# Mutating a minibinder against the ADP-ribose pyrophosphatase YjhB

The target is YjhB, of the NUDIX family: MSVDPRVDPAVSCVFVCHDDAGRVLLARRGAGARDEPGTWDTGAGALEHGESFADAVRREVREEYTAAALDVQTIGVRNILRSGSHWVAVVNAVRVDPAAVAIGEPHKFDELGWFALDALPSPLHSQLPATIELFRAAAR

The starting binder has 64 residues: MEVIYTFKGKTAEEAVREFLKKYKESPFPIKPFTAVVLPKGDESQVGSNPEYDDADYLVVVYVD

The site centres on a target strand running through Ile75, Val77 and Asn79, which pairs backbone to backbone with binder residues Val37, Ala35 and Phe33. Alongside it, the binder's first helix reaches target Glu51, Ser52 and Phe53 at one end and Asp8 and His86 at the other. A binder loop lies near target Leu81.

All structures and binding effects here are computed predictions, not measurements. Each variant is compared with the current lead, initially the starting binder.

## Glutamine in place of Lys24

Binder Lys24, on the first helix, forms a salt bridge with target Asp8. What happens with neutral glutamine there?

The variant ranks about level, and the lead is unchanged. Gln24 makes no lasting target contact, so the bridge seems to contribute little, as is common for charge pairs exposed to water.

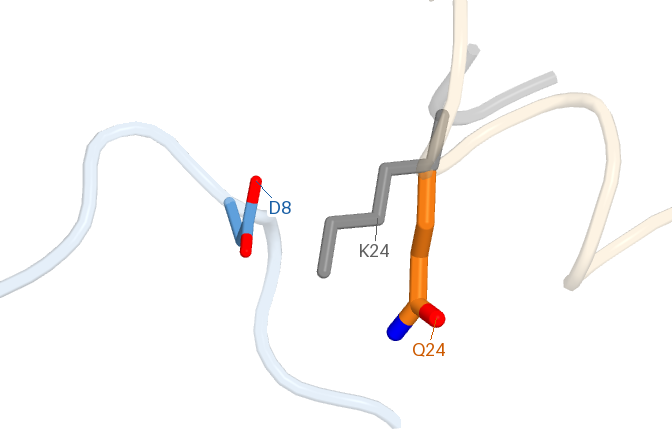
Glutamine replaces Lys24 near target Asp8, with the old side chain gray, the new one orange and target residues blue. Dashes in these pictures mark polar contacts in a single prediction; only those that persist from model to model count as bonds in the text.

## Glycine in place of Glu13

Binder Glu13, early in the same helix, rests against target Ser52 and Phe53 and hydrogen-bonds to the Phe53 backbone. How does glycine fare?

The mutation is predicted to weaken binding and is dropped. The model cannot place this variant reliably. Glycine has no side chain to make the bond, and it may also loosen the helix.

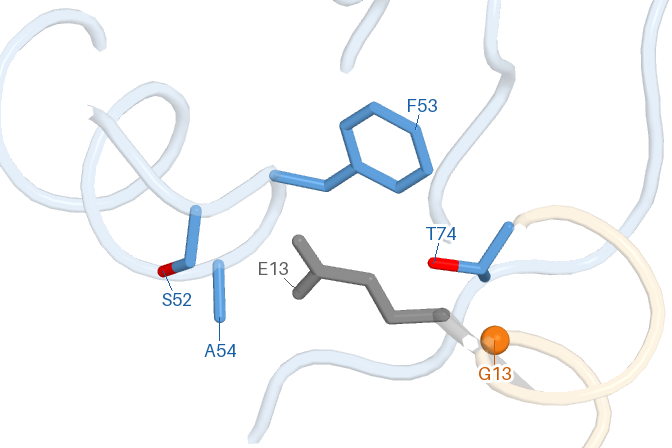
Glycine replaces Glu13 near target Ser52, Phe53 and Ala54.

## Leucine in place of Val16

The binder's helical Val16 sits against target Phe53 and Val77. What does the larger leucine do?

Predicted affinity decreases, so valine stays. No dependable binding position emerges, perhaps because this hydrophobic space is too tight for a longer side chain.

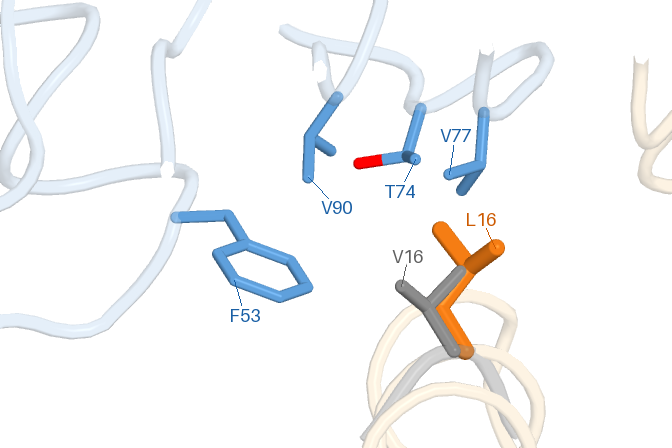
Leucine replaces Val16 among target Phe53, Thr74, Val77 and Val90.

## Tryptophan in place of Tyr23

Binder Tyr23, late in the helix, hydrogen-bonds to target Asn79 and touches His86. How does a bigger ring compare?

The ranking is essentially unchanged, and tyrosine is retained. Trp23 lies against target Asn79 and Val88 without the hydrogen bond, so new packing may offset the lost polar contact.

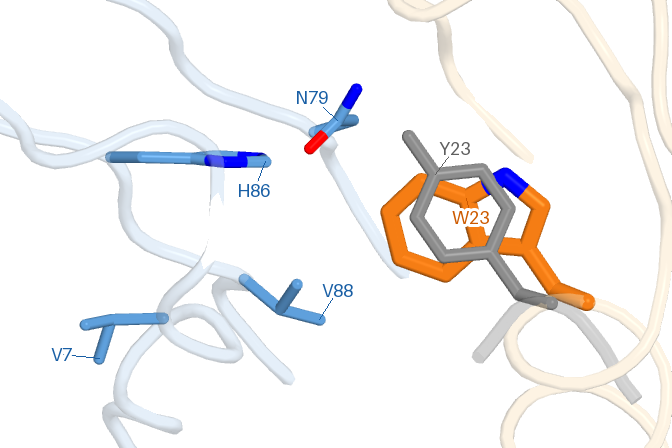
Tryptophan replaces Tyr23 near target Asn79, His86 and Val88.

## Arginine in place of Glu13

Binder Glu13 meets target Ser52 and Phe53 with a negative charge. What follows from a positive arginine?

This variant ranks lower and is set aside. Its placement is uncertain. Phe53 lies at the start of a target helix, where exposed backbone NH groups favor hydrogen-bond acceptors; arginine, a donor, is probably a poor match.

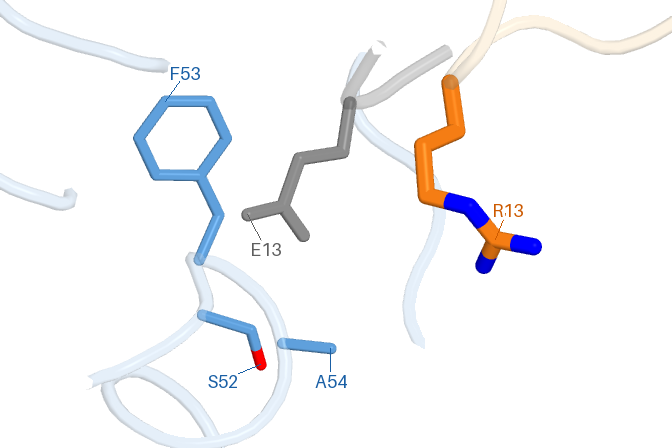
Arginine replaces Glu13 beside target Ser52, Phe53 and Ala54.

## Tryptophan in place of Glu13

What if tryptophan takes over from binder Glu13 against target Ser52 and Phe53?

By the model, the variant is less likely to bind, and glutamate remains. No trustworthy arrangement is found. The bulky ring cannot accept the backbone hydrogen bond as glutamate can, and may crowd the site.

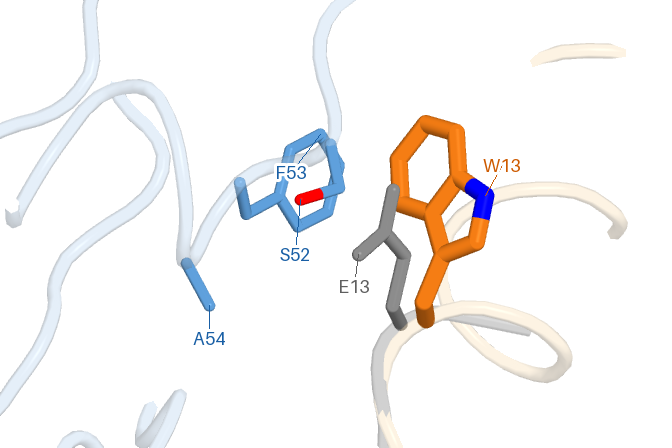
The variant with tryptophan for Glu13 is laid onto the earlier design's pose, near target Ser52, Phe53 and Ala54.

## Alanine in place of Pro29

Binder Pro29 sits in the loop before the pairing strand and has no persistent target contact. What does alanine change?

Predicted affinity increases greatly, and this variant becomes the current lead. The Ala29 backbone hydrogen-bonds to target Asn79, while binder Thr34 gains packing and a hydrogen bond with target Arg78. Binder Tyr23 loses its bond to Asn79, and Ile30 eases away from target Leu81. Removing proline frees a backbone NH and relaxes the loop, which plausibly lets it settle against the target strand.

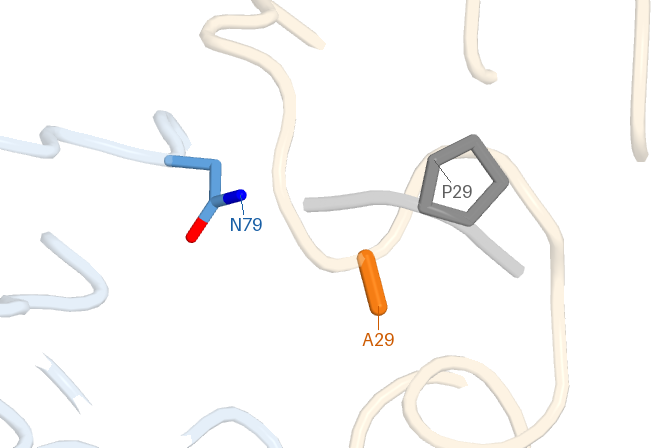
Alanine replaces Pro29 near target Asn79, with the old binder laid onto the variant's pose.

## Asparagine in place of Glu13

In the Ala29 lead, binder Glu13 still touches target Ser52 and Phe53 and bonds to the latter's backbone. How does shorter, neutral asparagine perform?

It ranks far lower and is not kept. Asn13 touches only Phe53, without the hydrogen bond. Binder Leu20 also loses target Val88, Tyr23 loses target Pro9, and Thr34 loses its bond to target Arg78. In this background, a missed anchor may shift the wider interface.

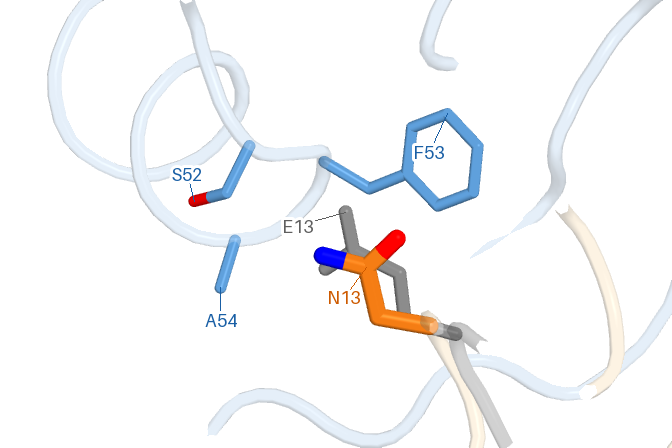
Asparagine replaces Glu13 near target Ser52, Phe53 and Ala54.

## Phenylalanine in place of Glu13

Binder Glu13 lies against Ser52 and the aromatic Phe53 of the target. What is the effect of phenylalanine here?

The mutation is predicted to weaken binding sharply, leaving the lead as it is. The model settles on no convincing complex. Any ring-to-ring packing apparently cannot make up for the missing hydrogen-bond acceptor.

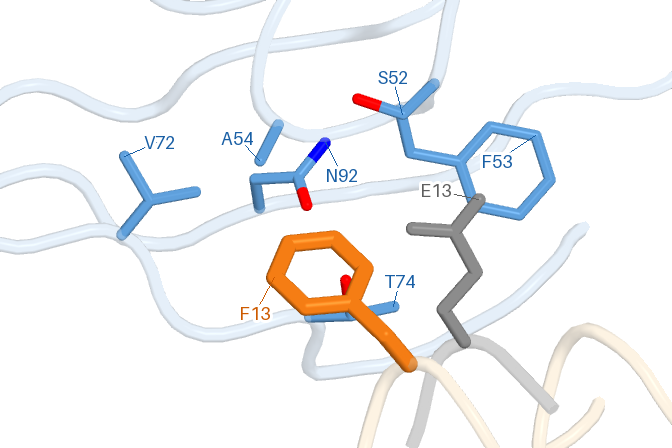
Phenylalanine replaces Glu13 near target Ser52, Phe53, Ala54 and Thr74.

## Tryptophan in place of Glu13, with Ala29

Binder Glu13 has the same partners, target Ser52 and Phe53, as before the loop changed. How does tryptophan fare in this background?

Predicted affinity decreases steeply, and the variant is discarded. Its position is again unresolved, suggesting that the altered loop does not compensate for a large ring here.

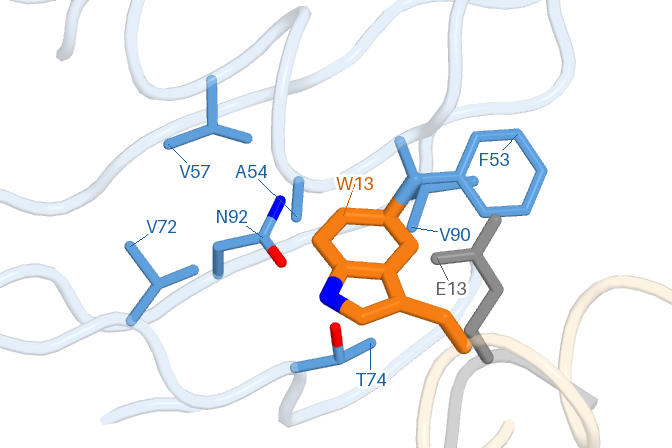
Tryptophan replaces Glu13 near target Phe53, Ala54, Val57 and Thr74.

## Leucine in place of Pro32

Binder Pro32, just before the pairing strand, only grazes target Asn79 and Leu81. What does leucine bring?

By the model, this variant is much less likely to bind, so proline stays. It cannot be positioned with confidence. Such light contacts hardly explain the drop; the proline ring may hold the backbone in shape for strand pairing.

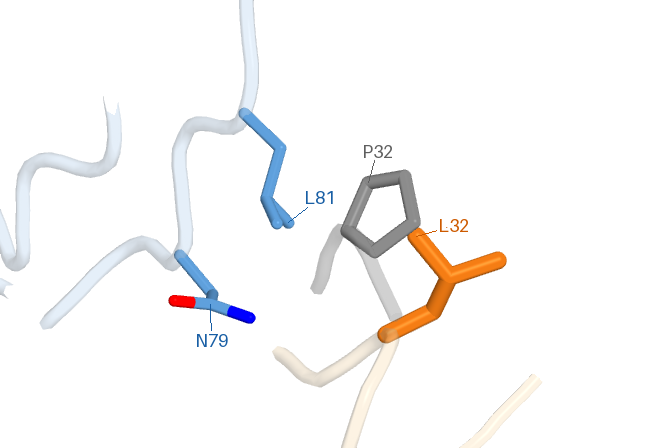
Leucine replaces Pro32 near target Asn79 and Leu81.

## Arginine in place of Val36

Binder Val36, on the pairing strand, brushes target Ile75, Gly76 and Leu134. What happens with arginine?

The variant ranks higher and takes over as the current lead. Arg36 lies against Leu134 and Ala137 on a target helix. No salt bridge appears, so the benefit probably comes from reach: the long hydrocarbon stem covers a surface that valine scarcely meets.

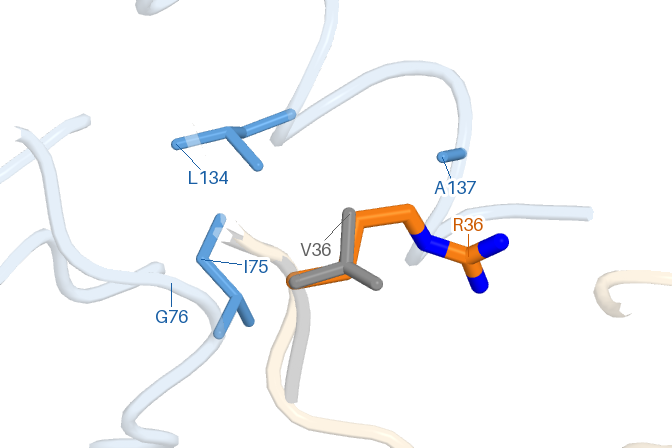
Arginine replaces Val36 near target Ile75, Gly76, Leu134 and Ala137.

## Glutamate in place of Lys31

Binder Lys31, in the loop, hydrogen-bonds to target Asn79 through its backbone. Does reversing its charge matter?

Predicted affinity decreases, and lysine is kept. Glu31 makes the same backbone bond, so the contacts do not explain the result. Longer-range electrostatics or loop shape could be involved.

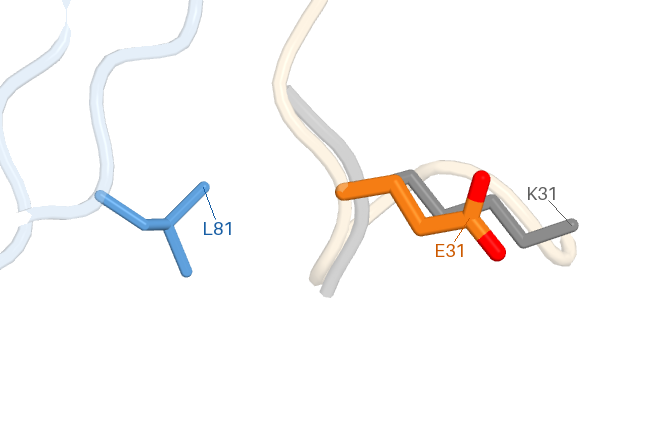
Glutamate replaces Lys31 near target Leu81.

## Isoleucine in place of Glu13

Binder Glu13 continues to touch target Ser52 and bond to the Phe53 backbone. How does branched, nonpolar isoleucine compare?

It ranks far lower, and the lead stands. Ile13 retains contact with Phe53 but loses Ser52 and the hydrogen bond, while binder Tyr23 parts from target Pro9 and Val88. Hydrophobic contact alone seems insufficient to seat this helix.

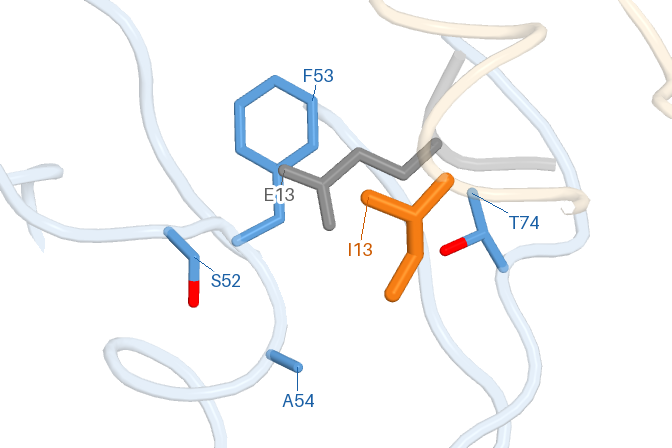
Isoleucine replaces Glu13 near target Ser52, Phe53, Ala54 and Thr74.

## Leucine in place of Lys22

Binder Lys22 is on the first helix and has no regular contact with the target. What does leucine do there?

The mutation is predicted to strengthen binding and joins the current lead. Leu22 does not engage the target either; binder Val16 loses target Val90, and Tyr23 loses target Pro9 and Val88. These changes do not account for the gain, which might come from steadying the binder's own fold.

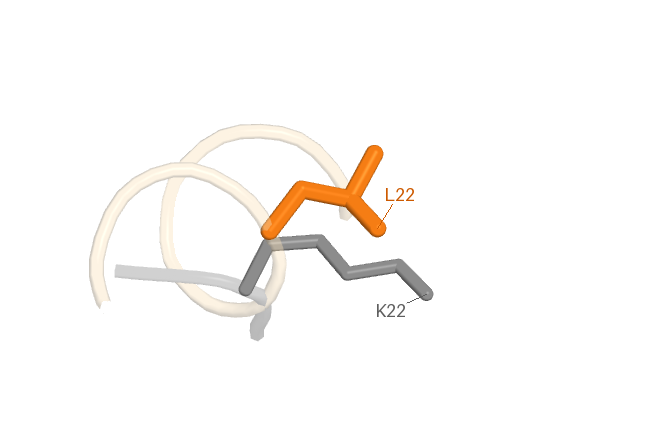
Leucine replaces Lys22, with no target residue close enough to be drawn.

## Asparagine in place of Ile30

Binder Ile30, in the loop, now only skims target Leu81. How does polar asparagine fare?

The variant ranks lower, so isoleucine remains. Asn30 lightly touches target Asn79 and Leu81, while binder Val16 regains target Val90 and Tyr23 regains target Pro9. The added contacts leave the decline unexplained, though isoleucine may support the loop better.

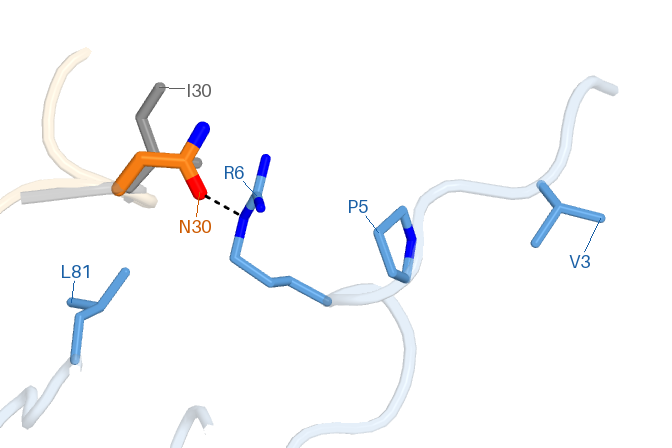
Asparagine replaces Ile30 near target Val3, Pro5, Arg6 and Leu81.

## Asparagine in place of Glu13, with Leu22, Ala29 and Arg36

Binder Glu13 still rests on target Ser52 and Phe53, with its bond to the Phe53 backbone. What does asparagine do in this setting?

Predicted affinity holds roughly steady, and the lead keeps glutamate. This time Asn13 preserves the packing and the hydrogen bond. Binder Val16 trades target Val77 for Val90, and Thr34 loses its bond to target Arg78. The contrast with the earlier asparagine variant suggests that making the backbone bond matters more than carrying a charge, and that the shorter side chain manages it only in some backgrounds.

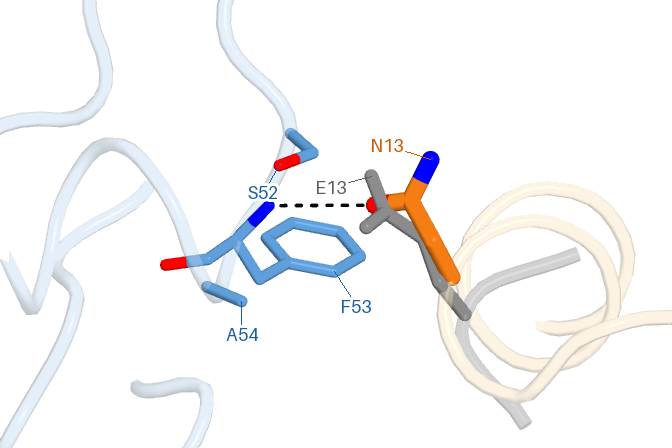
Asparagine replaces Glu13 beside target Ser52, Phe53 and Ala54.

## The resulting design

The best design carries alanine in place of Pro29, arginine in place of Val36 and leucine in place of Lys22. It ranks far higher than the start, and its interface is predicted with confidence.

Its sequence is: MEVIYTFKGKTAEEAVREFLKLYKESPFAIKPFTARVLPKGDESQVGSNPEYDDADYLVVVYVD

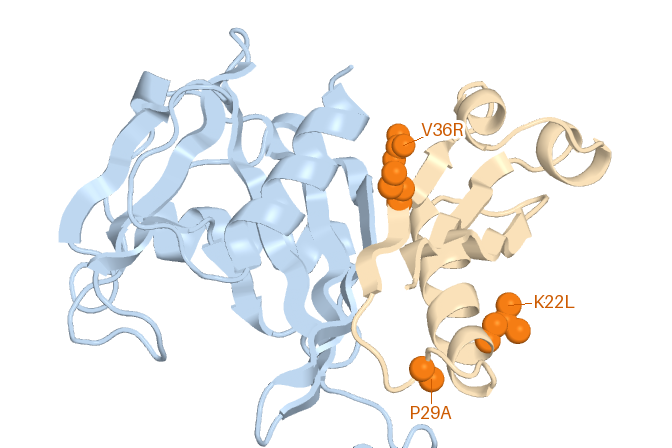
The final complex shows the target in pale blue, the binder in pale orange and the changed side chains as orange spheres.

## What this target wants from a binder

The predictions favor a strand whose backbone, at binder positions 33, 35 and 37, pairs with target Asn79, Val77 and Ile75. Along it, Thr34 bonds to target Arg78, and a long side chain at 36 reaches the target helix at Ala137. In the preceding loop, they favor alanine over proline at 29, whose backbone joins that of Lys31 in bonding to Asn79. Ile30, Lys31 and Pro32 are preferred to asparagine, glutamate and leucine respectively.

On the binder helix, position 13 appears to need a polar side chain that bonds to the target's Phe53 backbone. Glutamate does so consistently and asparagine only in one background, while glycine, arginine, isoleucine and the aromatic rings tried are disfavored. Arg17 adds a bond to the target's Glu51 backbone, and Val16, Phe19 and Leu20 cover target Phe53, Val77 and Val88, with leucine to be avoided at 16. Leucine is favored at 22, away from the target. In the starting design, tryptophan at 23 and loss of the salt bridge at 24 make little predicted difference.